# Fitting a minibinder to a TetR-family regulator

The site on this actinomycete TetR-family transcriptional regulator posed a mixed chemical problem. Its helices displayed aromatic and aliphatic side chains among several arginines, so a binder had to cover greasy surface while accommodating charged and polar groups. All structures and outcomes here are a model's predictions, plausible but untested by experiment.

Target sequence: MRADTRTRIQEVALRLFTEQGYEATSLREIAEELGVTKAALYYHFKTKDDIVASLVDLRVAEIEELVEWARARPKTSATRHELLERYAANLTRPSHLEVTRFLERNQTALREHPKLIKMREAMLALRAELSEPGATPVERISRSLALFALHAGKWMTAQDGLTDDEIAEASMEVARRLADM

Starting binder sequence: GLKERLLRELDEYDGSDFDDLQDRLQDAANEDYDRKGGESESAKRYHSIRFFLNLFVDDPEVHVSILKFFVSL

Predicted structure:
Amino acid sequence: MRADTRTRIQEVALRLFTEQGYEATSLREIAEELGVTKAALYYHFKTKDDIVASLVDLRVAEIEELVEWARARPKTSATRHELLERYAANLTRPSHLEVTRFLERNQTALREHPKLIKMREAMLALRAELSEPGATPVERISRSLALFALHAGKWMTAQDGLTDDEIAEASMEVARRLADM
Amino acid sequence: GLKERLLRELDEYDGSDFDDLQDRLQDAANEDYDRKGGESESAKRYHSIRFFLNLFVDDPEVHVSILKFFVSL
């Protein structure tokens, strides 16, 4: 199955943004690299910012899909563990990593971008799905820390000589324990 | 190296022009990343921390304090 034109534009744009810089890359260059006319590219994206917005939308959609999955299920320990596992798996997919690297390297300019505000909102919605109505403050804090642990493990252990796999496994174990409190 | 450069920028921050600080931190990490052919684990780590703080922490002084802690590790 081949990727549609919109997806191909996103992939080529992301590569060029990474290789030569966001500011240095033009819509014309993206069209040339893809082998399409400017008109064909313009049909999908009017500006470079529209392409960036669409890349963020892909990330937001992943989180929102997980939120909807969680909403359709009882709020049990098994559901919380699966939610954390699926969230962590999203973080390590190669296509996810490429977009993340781009966003991270350009984050000063993107800090208040409306689509990143949507990403924050989606992540807060995901956090909310970890706790049932009536959850205690301890439960709410512990489950928020469970999500945080999946990010912070790598930050906290930089000097410890651990492999990425060891960090990911340890971070998930911490997250599971926090989610069970 | 990158750690010392980042700590210097964070220590010199006087509470004014947070966007300029953000630009300098981003430039420092990007320069290290590019110099190492896209394989700087240090730069990747600092980018990740900054991204999270920029997404969730609104107060510049709290952001700087937290970032300084992680850079110092």

The 73-residue binder began with its second helix making largely polar contacts along target residues Arg101 to Arg111. Its third helix laid three phenylalanines across a surface that included the target's Leu103, Met123 and Trp155. Each trial was compared with the reference, the best design up to that point.

## Trial 1: Q22L and Q26H

Changing Q22L and Q26H in the second helix sharply decreased predicted affinity. Binder Gln26 had hydrogen-bonded to the backbone of target Arg105, Gln107 and Thr108, whereas histidine kept only the Arg105 bond. Position 22 also lost its bond to Thr108. Thinning this polar network probably explained the loss.

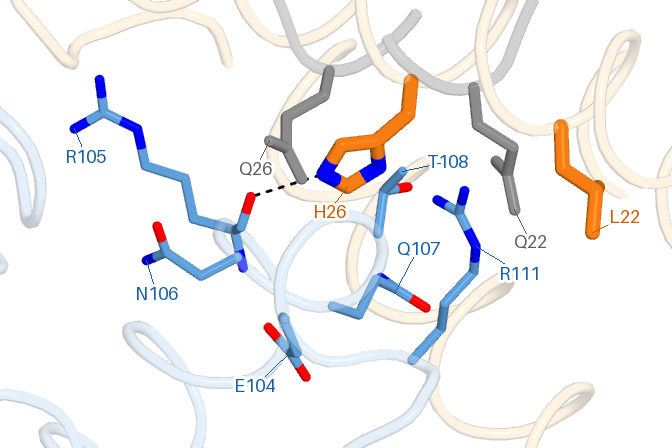
Q26H and Q22L near target Arg105, Gln107 and Thr108, with old side chains gray, new ones orange and target residues blue. These views use one predicted model apiece and draw its polar contacts as dashes; some don't hold up in repeat predictions, and the text doesn't count them.

## Trial 2: R45Y and L73F

Together, R45Y and L73F were predicted to be harmful. Tyrosine in the third helix reproduced the arginine's contacts with target Trp155 and Ala158, and the terminal phenylalanine lay against target Met156 as leucine had. These contacts did not explain the decline, although the second helix lost some packing.

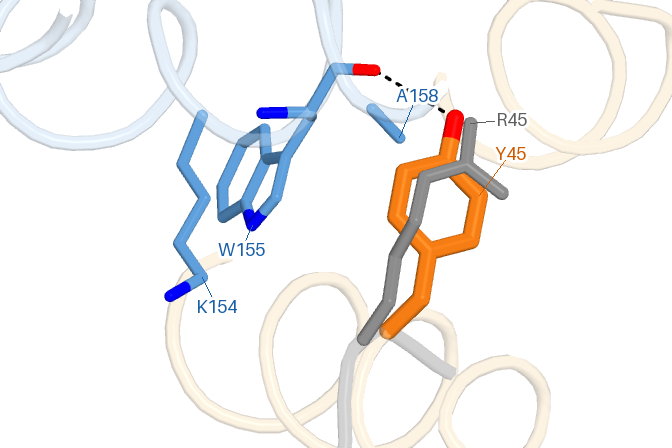
R45Y beside target Lys154, Trp155 and Ala158.

## Trial 3: Q22M, I49L and F56L

The modelled interaction got weaker with Q22M, I49L and F56L. Binder Met22 only grazed target Thr108, while Leu49 preserved the contact with target Trp155. Late in the third helix, Leu56 kept target Met123 but exchanged Arg120 and Leu124 for Leu147. No single change could be blamed.

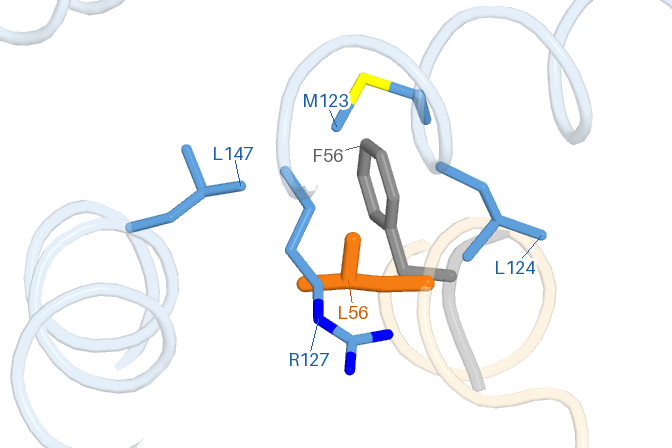
F56L near target Met123, Leu124 and Leu147, with the old binder laid onto the new pose.

## Trial 4: R50F

R50F, in the third helix, increased predicted affinity and became the reference. Arginine had rested on target Gln107 and hydrogen-bonded to Thr108, whereas phenylalanine scarcely reached Gln107. The benefit was probably indirect: binder Asp23 gained a salt bridge to target Arg111, and shedding a positive charge may have suited this arginine-rich surface.

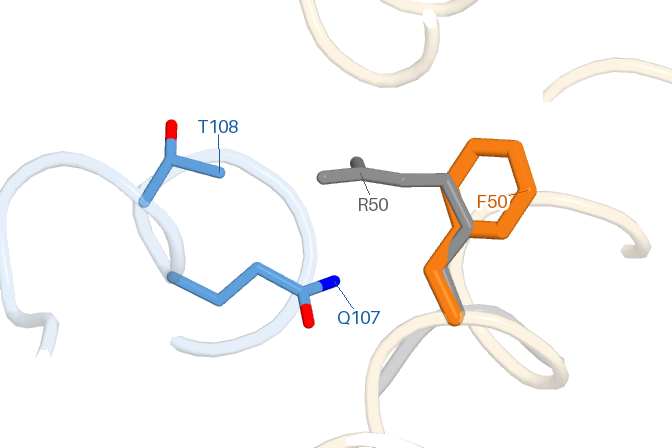
R50F beside target Gln107 and Thr108.

## Trial 5: F51K and N54D

With F51K and N54D in the third helix, predicted binding was reduced. Binder Phe51 had spanned target Leu103, Glu104, Gln107, Leu116 and Met119, but lysine retained only Leu103 and Glu104. Binder Asp54 gained a salt bridge to target Arg120, apparently too little to offset replacing an aromatic ring with a charge.

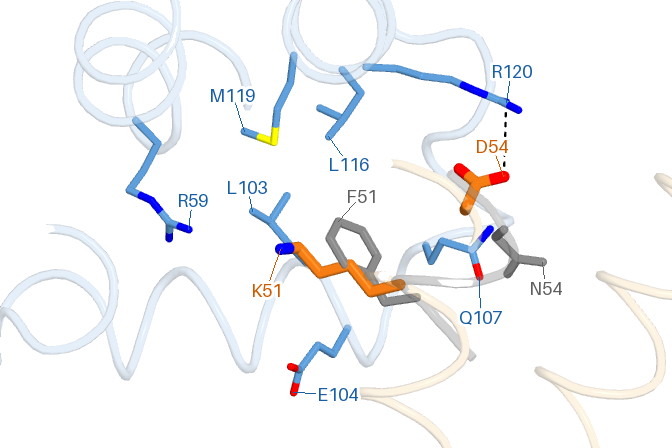
F51K and N54D among target Leu103, Gln107, Leu116, Met119 and Arg120.

## Trial 6: S42A and F56I

The pair S42A and F56I strengthened the modelled interaction, and both were carried forward. Binder Ile56 gave up phenylalanine's contacts with target Arg120, Met123 and Leu124, instead meeting Arg127 through packing and a backbone hydrogen bond. Position 42 made no lasting target contact either way, but alanine may have stabilized the third helix, so the credit remained unassigned.

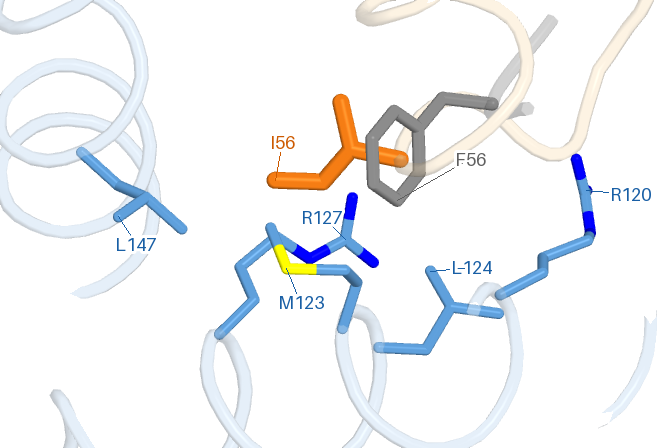
F56I near target Arg120, Met123, Leu124 and Arg127.

## Trial 7: Y33N, I56S and D58S

Predicted affinity decreased on combining Y33N, I56S and D58S. Binder Asn33 lost the tyrosine's packing against target Arg105. Binder Ser56 kept the backbone bond to target Arg127 without the packing, and loop position 58 stayed marginal. The shorter side chains probably covered too little of these arginines.

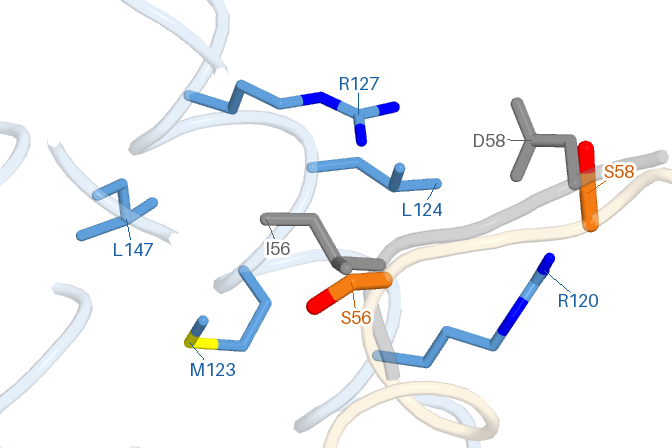
I56S and D58S near target Arg120, Met123 and Arg127.

## Trial 8: L73Q

L73Q, at the binder's C-terminus, left predicted binding essentially unchanged and was not adopted here. Glutamine gave up leucine's contact with target Met156, suggesting that this contact mattered little. Elsewhere, binder Gln22 gained hydrogen bonds as Gln26 lost some.

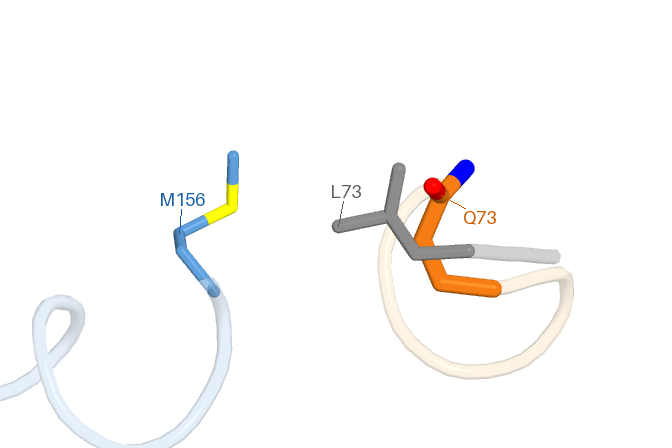
L73Q beside target Met156.

## Trial 9: V57R and D58L

The loop changes V57R and D58L weakened the modelled interaction. Binder Val57 had hydrogen-bonded through its backbone to target Arg120. Arginine lost that bond and lay against Arg120, like charge beside like, while Leu58 removed a nearby binder carboxylate and found no partner. Electrostatic repulsion was a plausible cause.

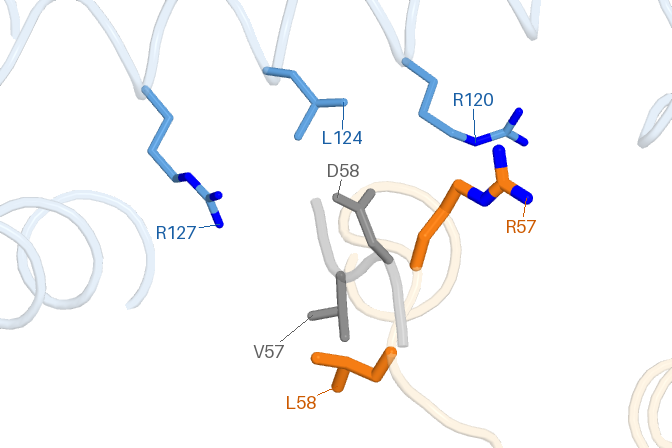
V57R and D58L near target Arg120, Leu124 and Arg127.

## Trial 10: D17N

D17N was predicted to be harmless, and the reference stayed as it was. Neither aspartate nor asparagine at this binder loop position engaged the target consistently, which fitted the neutral result.

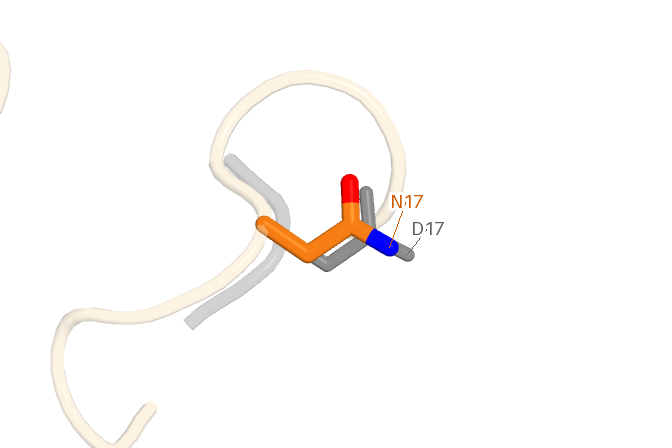
D17N, with no target residue close enough to be drawn.

## Trial 11: R45I and F51N

Introducing R45I and F51N greatly reduced predicted binding. Binder Arg45 had lain against target Trp155 and Ala158, and binder Phe51 against target Leu103, Glu104 and Gln107. The variant could not be placed reliably, leaving no new contacts to interpret. As in trial 5, losing Phe51 was a suspect, but it was not isolated.

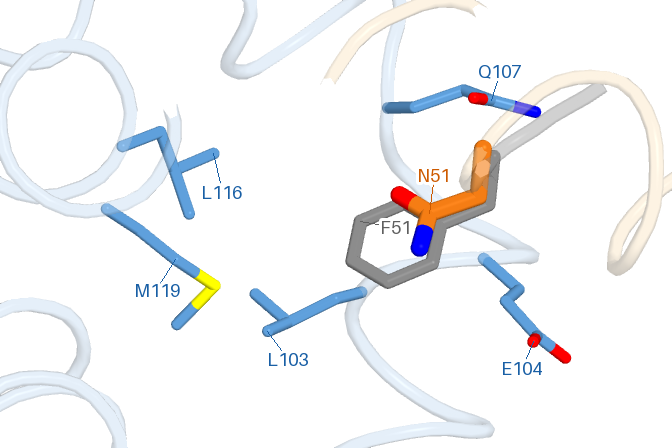
F51N near target Leu103, Glu104 and Gln107.

## Trial 12: Q26E, I49R and F50I

The combination of Q26E, I49R and F50I was predicted to be very harmful. No dependable binding geometry emerged. Glutamate could not have donated binder Gln26's hydrogen bonds to the backbone of target Glu104 and Arg105, and arginine put a charge where binder Ile49 had met target Trp155. Either could have mattered, while position 50 had little direct contact to lose.

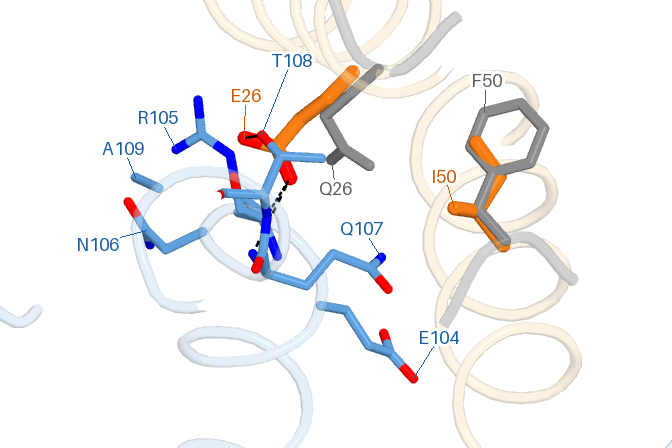
Q26E and F50I near target Glu104, Arg105, Gln107 and Thr108.

## Trial 13: H47N

On its own, H47N in the third helix decreased predicted affinity. Asparagine preserved the contacts with target Glu104 and Gln107 but lost histidine's hydrogen bond to Arg101. Binder Gln26 and Asn30 also lost hydrogen bonds, so histidine may have helped seat the neighboring helix.

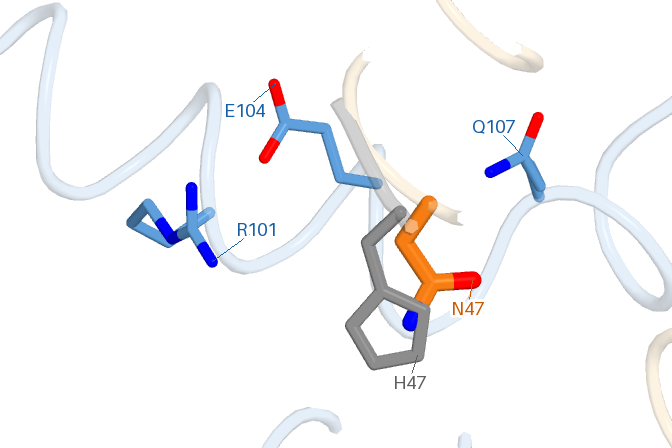
H47N beside target Arg101, Glu104 and Gln107.

## Trial 14: D17N, I56Y and L73Q

With D17N, I56Y and L73Q, predicted binding was improved, and all three entered the reference. Binder Tyr56 kept isoleucine's contacts with target Arg127, added packing against Met123, Ser144 and Leu147, and hydrogen-bonded to the Ser144 backbone. The other two new residues stayed clear of the target, and each had been neutral alone. Tyrosine was therefore the likely source of the gain, its ring covering nonpolar surface while carrying a hydroxyl to a polar partner.

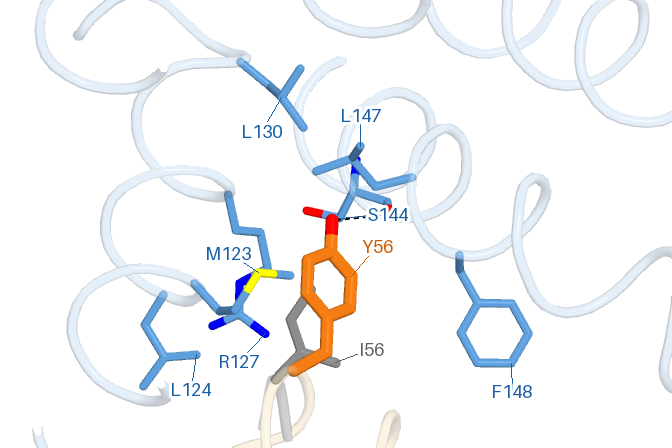
I56Y among target Met123, Arg127, Ser144 and Leu147.

## Trial 15: Q22E, Y56N and H63F

After Q22E, Y56N and H63F, the modelled interaction got much weaker. Binder Asn56 hydrogen-bonded to target Arg127 but lost all the tyrosine's packing and its bond to Ser144, probably the main cost. Binder Glu22 gained a salt bridge to target Arg111, and position 63 in the fourth helix remained out of steady contact.

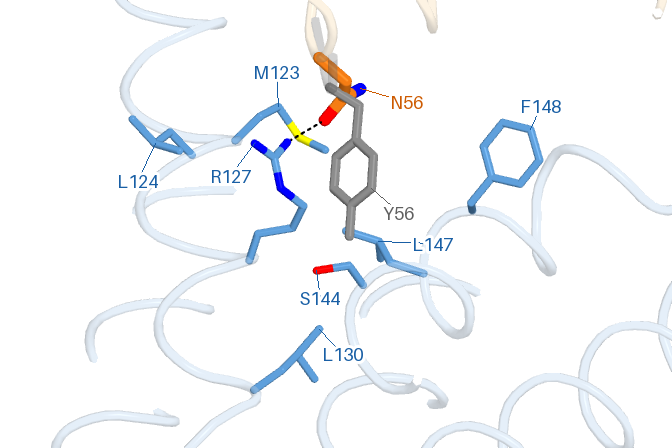
Y56N among target Met123, Arg127, Ser144 and Leu147.

## Trial 16: F52L

The single change F52L reduced predicted binding. From the third helix, leucine still touched target Phe148, His151 and Trp155, but presumably fitted this aromatic cluster less well than a ring. Binder Arg45 and Tyr56 also lost their hydrogen bonds to the target backbone.

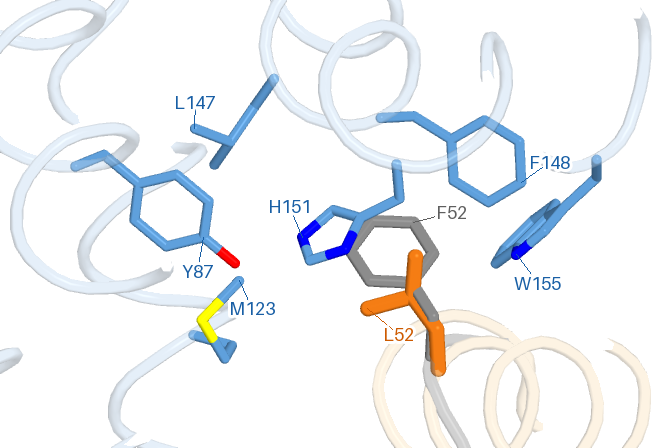
F52L beside target Phe148, His151 and Trp155.

## The design with D17N, S42A, R50F, F56Y and L73Q

The best design came from trial 14, with predicted binding greatly improved over the start.

Final binder sequence: GLKERLLRELDEYDGSNFDDLQDRLQDAANEDYDRKGGESEAAKRYHSIFFFLNLYVDDPEVHVSILKFFVSQ

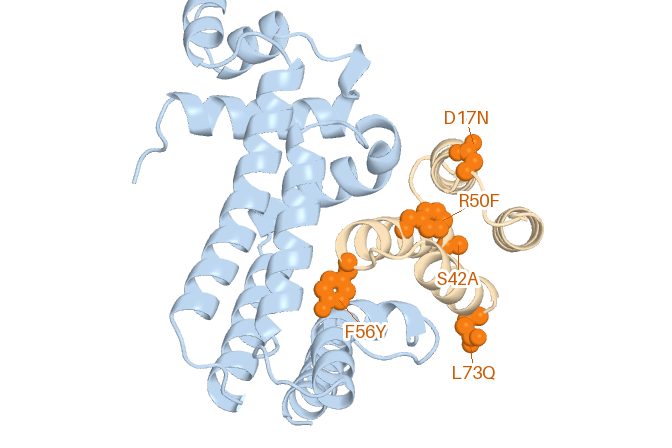
The whole final complex, with the target pale blue, the binder pale orange and side chains that differ from the start as orange spheres.

## What the predictions favored

The predictions favored an aromatic face on the binder's third helix. Phe52 suited the target's Phe148, His151 and Trp155 better than leucine did. Binder Tyr56 combined packing with a hydrogen bond to target Ser144, while binder Phe51 covered target Leu103 and Glu104, and binder Ile49 lay against target Trp155. The evidence for positions 49, 51 and 56 came from combined changes. Single changes favored histidine over asparagine at 47 and phenylalanine over arginine at 50.

On the second helix, the favored chemistry was polar: an amide at 26 to bond with the target backbone, aspartates at 19 and 23 for target Arg111, and another at 34 for target Arg105. The predictions argued against small polar residues at 56, charged or polar replacements for binder Phe51, disruption of the Gln26 network, and added positive charge beside target Arg120.